# Designing a minibinder for a BlaI/MecI/CopY family regulator

The target is a BlaI/MecI/CopY family transcriptional regulator from Bacillota.

Target sequence: MEHLSNGEWTLMNALWERQPATVAQLVHALAPETGWSKHTVMTMLSRLEQKGAVSCTQGERAREYSALLARDKAAARETDSFLSKVYGGSLGLMVNSMLRAHSLSDEEVEELRALLGSAEGGGGK

Starting binder: MFERLSELSKEELRDEARDYLKTMGFNSIEDFLNSKDLSDETKRRIIAVFKLFMAALKEKEEEEQ

Folding the sequences together gives this model.
């Protein structure tokens, strides 16, 4: 399966939160973040169908879309792709060591929380 | 698209780490850690990416000393 574009990720995230969904429901759910038109959502759904990531069935009142690609599988593939692109050499050795790590410690979680929150407190969208 | 992390500034590294989490649909580290949609194996892989970002940031901080 080909990698998802940022727009396709946005649509898949919406489906994983609430599926099955009609086009109208997806347009409504995505409007605050994207402002996408019905045409844009339909175009994205067609691309995702061609990639095998979603299916479409006839619901009682309208066509309904569901994710065929599980969130876990998509996240794992995206992460493997990122790690593969980050390179060999010293970073490759560091990545290999980190892949053998277990869960994050409380200290590591605190460091990540500070990292992710301090730079974009009120400004991030 | 993906360059070596050493080529990014501190702010770019923070932005990339935040964007990485947001792309997968998580609004915070707690959202990610508490997710029931991800297997432990997938979480470990994502954690490895975060540890890579943290290592790169520590190198940048040392260069500024």

All structures and binding outcomes here are computed rather than measured.

## Helix 1 and the loops

Say we mutate the binder's Arg18 to Tyr and Ser39 to Asn. Gain, loss or no real change in binding?

Result: A predicted loss, so the starting design remains the parent. Tyr18 trades packing on target Leu116 for Ala119 and Glu120, perhaps a poorer anchor. Asn39 preserves the hydrogen bonds to target Asp72.

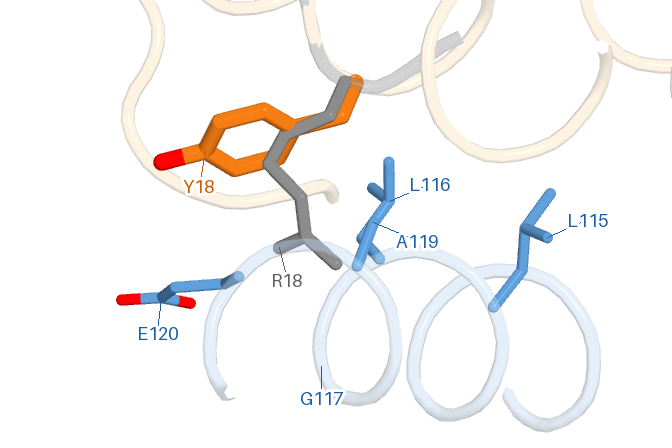
Arg18 to Tyr near target Leu116, Ala119 and Glu120, with the old side chain gray, the new one orange and target residues blue. Only one of the repeated predictions is pictured each time, with dashes for its possible hydrogen bonds; the discussion ignores those that don't recur across predictions.

Would Phe2 to Met with Leu38 to Arg bind weaker or stronger than the parent?

Result: Weaker, the prediction says. Leu38 packs against target Arg71 and Asp72, whereas Arg38 only grazes them, possibly repelled by Arg71. Met2 loses a faint contact with target Tyr87.

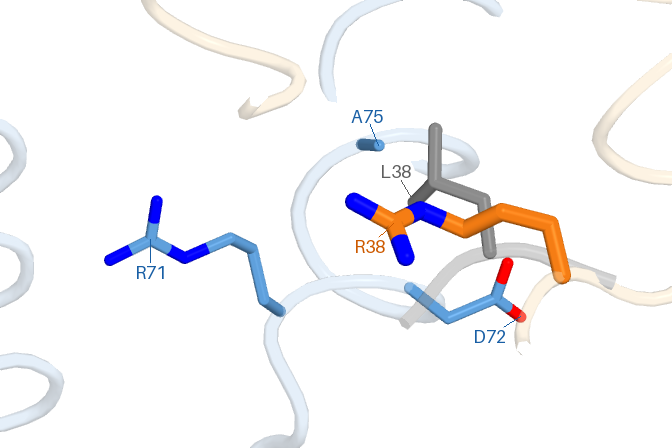
Leu38 to Arg beside target Arg71 and Asp72.

## The start of helix 3

Is Arg4 to Lys with Arg45 to Lys affinity-enhancing, affinity-reducing or neutral?

Result: Affinity-enhancing in the model, and this becomes the parent. Lys45 retains the packing on target Thr79 and the salt bridge to Asp80, and now packs against Asp80 too. Lys4 newly brushes target Val86. Either could contribute.

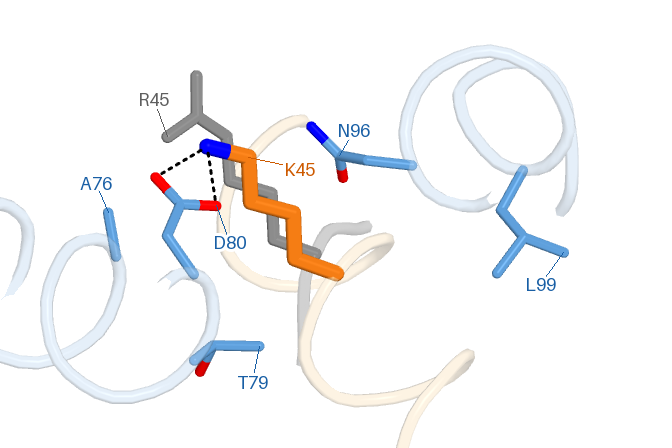
Arg45 to Lys beside target Thr79 and Asp80.

What do Arg14 to Gln and Lys45 to Gln do to affinity?

Result: They lower predicted affinity sharply. Gln14 still rests on target Leu115, but uncharged Gln45 gives up the salt bridge to target Asp80, a plausible cause.

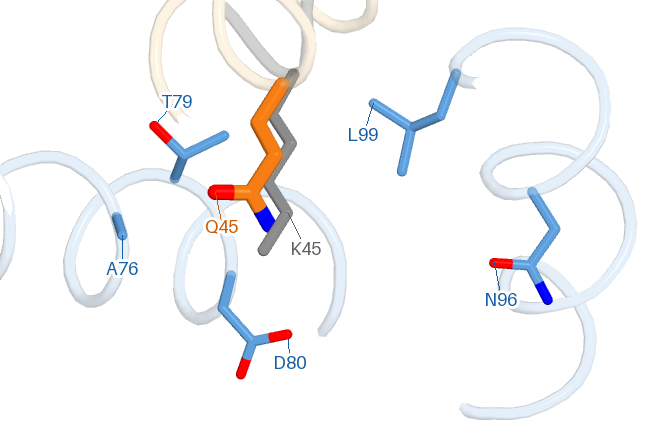
Lys45 to Gln beside target Thr79 and Asp80.

True or false: Thr42 to Arg with Ile47 to Met changes binding very little.

Result: False; predicted binding deteriorates badly. The parent's Thr42 hydrogen-bonds to target Asp72 and nestles against Ala75 and Ala76, while Ile47 meets target Leu104. Arginine may be too large here, but the variant cannot be placed reliably, so its contacts are unknown.

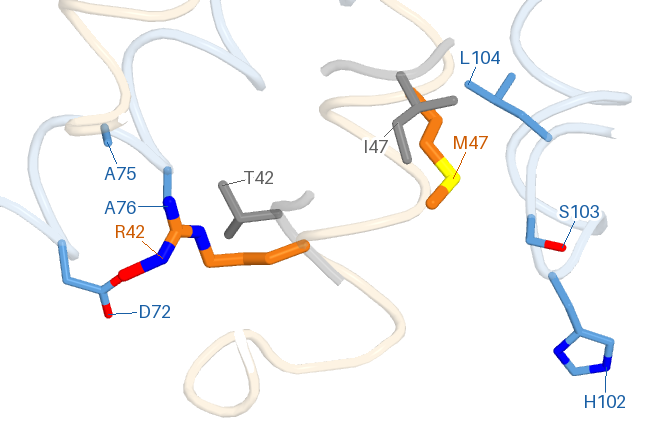
Thr42 to Arg and Ile47 to Met, with target Asp72, Ala75, Ala76 and Leu104.

## Around the target's Trp9 and Asp72 to Leu83

Suppose we introduce Phe2 to Tyr and Thr23 to Lys. Gain, loss or no real change?

Result: A computed gain, and both mutations carry forward. At the end of helix 1, Lys23 keeps threonine's packing on target Trp9 and backbone hydrogen bond to Asn13, and reaches Glu78 to form a salt bridge. Tyr2 lightly touches target Val86. Their separate effects are unknown.

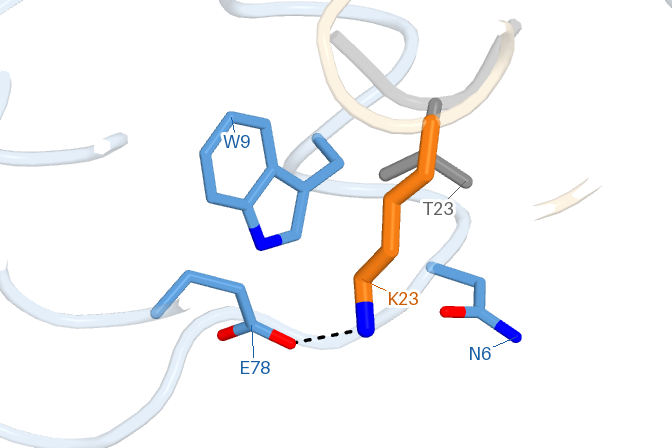
Thr23 to Lys beside target Trp9 and Glu78.

Would Ala17 to Glu with Thr42 to Val bind weaker or stronger?

Result: Much weaker in the model, and the binder shifts position. Valine matches threonine's size but lacks the hydroxyl that bonds to target Asp72. Glu17 loses alanine's packing on target Leu115, a hydrophobic neighbor unlikely to welcome a charge.

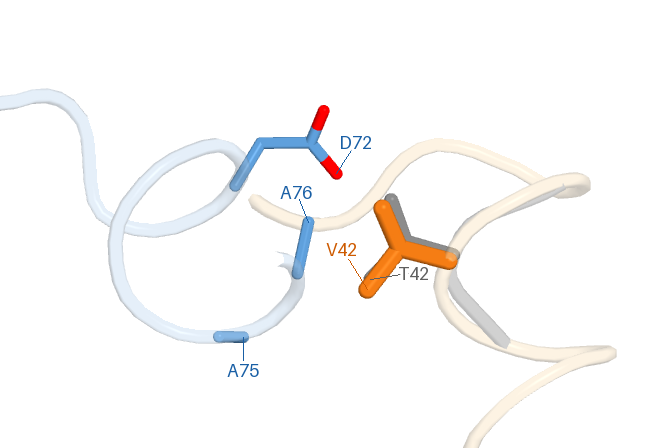
Thr42 to Val near target Asp72, Ala75 and Ala76, with the parent laid onto the new pose.

How would you classify Lys22 to Leu with Val49 to Ile: enhancing, reducing or neutral?

Result: Strongly affinity-reducing, as predicted. Leu22 loses a marginal contact with acidic target Glu33. Ile49 adds target Thr79 to valine's partners, Phe82 and Leu83, while the binder's Ile46 loses Thr79. The extra bulk may crowd its neighbors.

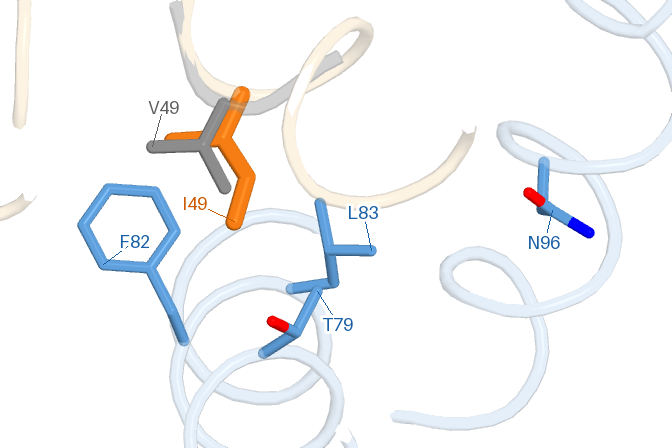
Val49 to Ile among target Thr79, Phe82 and Leu83.

What happens to affinity with Lys23 to Phe and Arg44 to Gln?

Result: Nothing meaningful; predicted affinity holds steady and the parent stays. Phe23 loses the salt bridge but packs on target Asn6, Trp9 and Glu78, suggesting that packing can substitute for charge. Position 44 only skims target His102 either way.

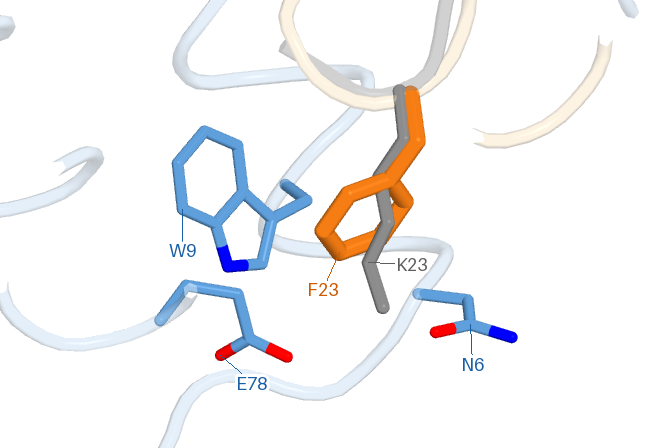
Lys23 to Phe beside target Asn6, Trp9 and Glu78.

True or false: Tyr2 to Gly with Gly25 to Trp leaves binding much the same.

Result: False; modelled binding deteriorates. Gly2 swaps a light touch on target Val86 for one on Tyr87. Trp25 packs on target Asn13, which glycine only brushed, but the binder's Arg18 loses target Leu116. Replacing a flexible glycine may strain this loop.

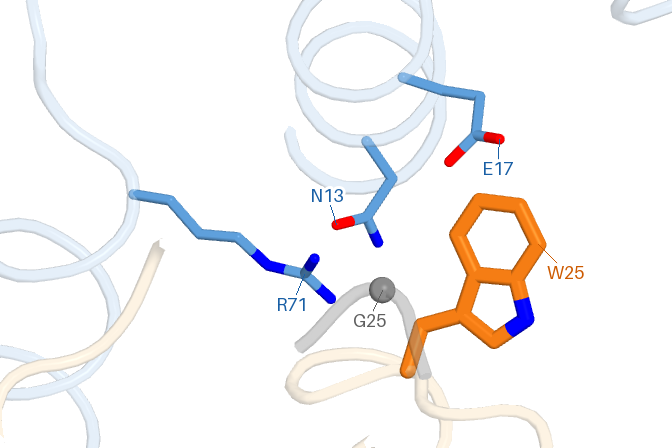
Gly25 to Trp near target Asn13 and Arg71.

Say we change Tyr20 to His and Leu52 to Phe. Gain, loss or no real change?

Result: A predicted loss. Tyr20 hydrogen-bonds to both the side chain and backbone of target Thr79. The shorter histidine packs on Glu78, Thr79 and Phe82 but misses the backbone bond, which may matter. Phe52 meets target Tyr87, as leucine does.

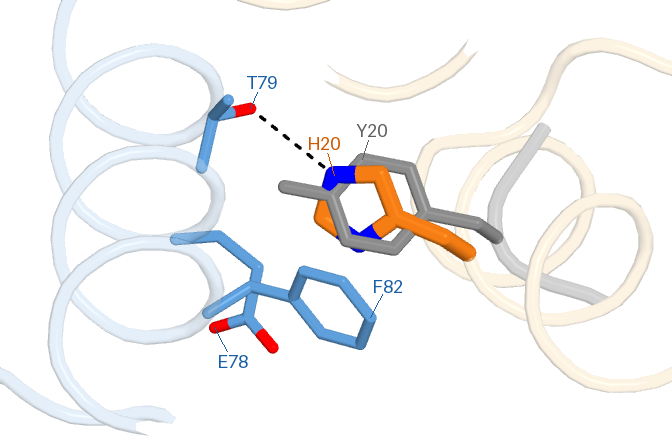
Tyr20 to His beside target Glu78, Thr79 and Phe82.

## Helix 2 and its neighbors

Would Ile29 to Tyr with Ile46 to His bind weaker or stronger?

Result: Far weaker, by prediction. Tyr29 loses isoleucine's packing on target Leu112 and hardly reaches Leu116. His46 replaces packing on target Thr79 with hydrogen bonds to Thr79 and the Ala75 backbone. These polar contacts apparently cannot repay the lost hydrophobic fit.

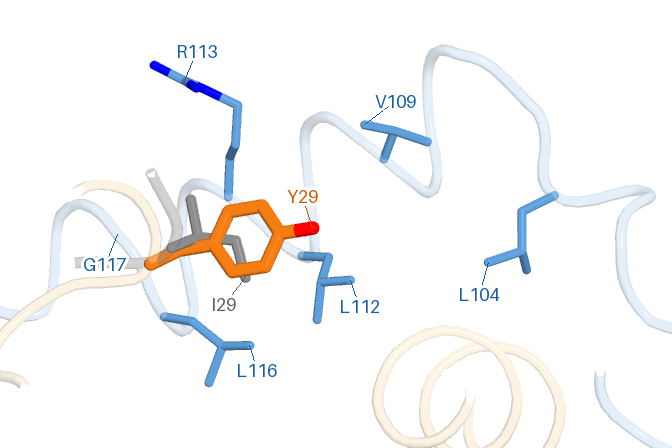
Ile29 to Tyr near target Leu112 and Leu116.

Is Leu33 to Lys with Lys51 to Met enhancing, reducing or neutral?

Result: Neutral in the model, so neither is kept. Lys33 abandons target Leu104, while Met51 exchanges a salt bridge to target Glu108 for packing on Glu108 and Leu112. The changes may offset each other.

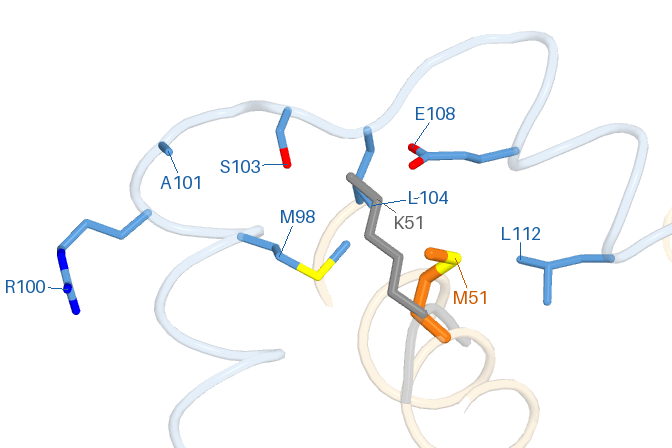
Lys51 to Met beside target Glu108 and Leu112.

What do Asp37 to Asn and Leu38 to Ile do to affinity?

Result: They lower computed affinity. In the loop after helix 2, Ile38 still packs on target Arg71, but neutral Asn37 loses aspartate's salt bridge to it, the likelier cause.

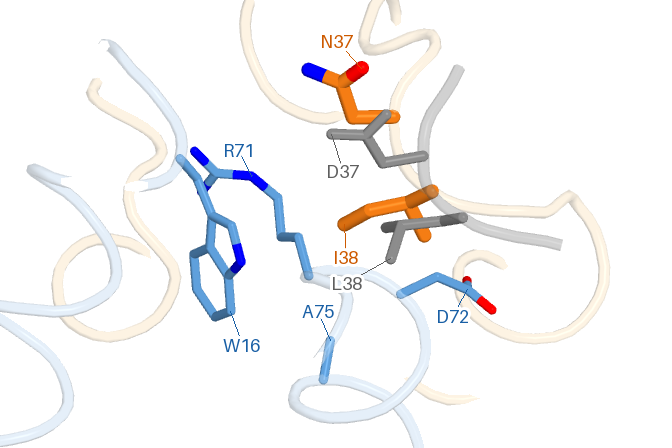
Asp37 to Asn and Leu38 to Ile beside target Arg71 and Asp72.

## Along helix 3

True or false: Lys45 to Arg with Leu57 to Met changes binding very little.

Result: True, as modelled; the parent stays. Arg45 keeps the salt bridge to target Asp80 and adds packing on Ala76 and Arg100, though the latter brings like charges close. Met57 preserves leucine's contact with target Leu115. Either basic residue seems workable at 45.

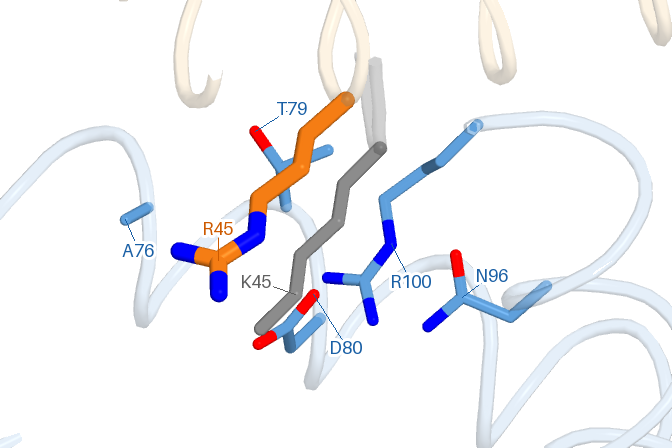
Lys45 to Arg near target Asp80 and Arg100.

Suppose we mutate Ala48 to Gln and Ala55 to Tyr. Gain, loss or no real change?

Result: A predicted gain, and both are kept. Neither alanine holds a steady contact in the parent, whereas Gln48 packs on target Leu83 and Tyr55 on target Val95. The longer side chains probably fill unused space.

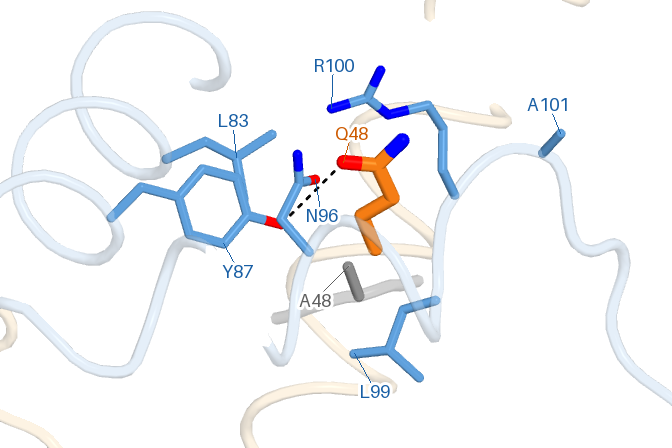
Ala48 to Gln near target Leu83 and Leu99.

## What this target wants

The best design carries Tyr2, Lys4, Lys23, Lys45, Gln48 and Tyr55. Its modelled interface is confident, and its predicted binding is far better than the starting binder's.

Final sequence: MYEKLSELSKEELRDEARDYLKKMGFNSIEDFLNSKDLSDETKRKIIQVFKLFMYALKEKEEEEQ

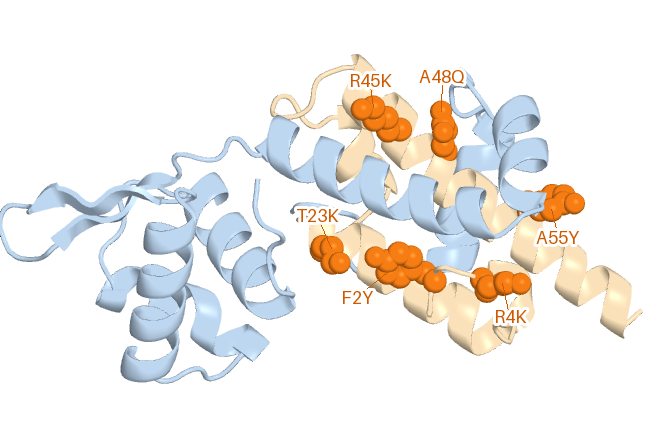
The final complex, with the target pale blue, the binder pale orange and side chains that differ from the start as orange spheres.

Because the mutations come in pairs, preferences at single positions are inferences. The predictions favor a small hydroxyl-bearing residue at binder position 42 for target Asp72, an acid at 37 for target Arg71, and lysine or arginine at 45 for target Asp80. They also favor Tyr20 against target Thr79, and lysine or phenylalanine at 23 beside target Trp9 and Glu78.

For packing, they favor keeping the binder's Ile29, Leu38, Ile46 and Val49, with longer side chains at 48 and 55 reaching target Leu83 and Val95. They argue against neutralizing 37 or 45, charging 17, removing the hydroxyl at 42, or adding bulk at 25, 29, 42 or 49.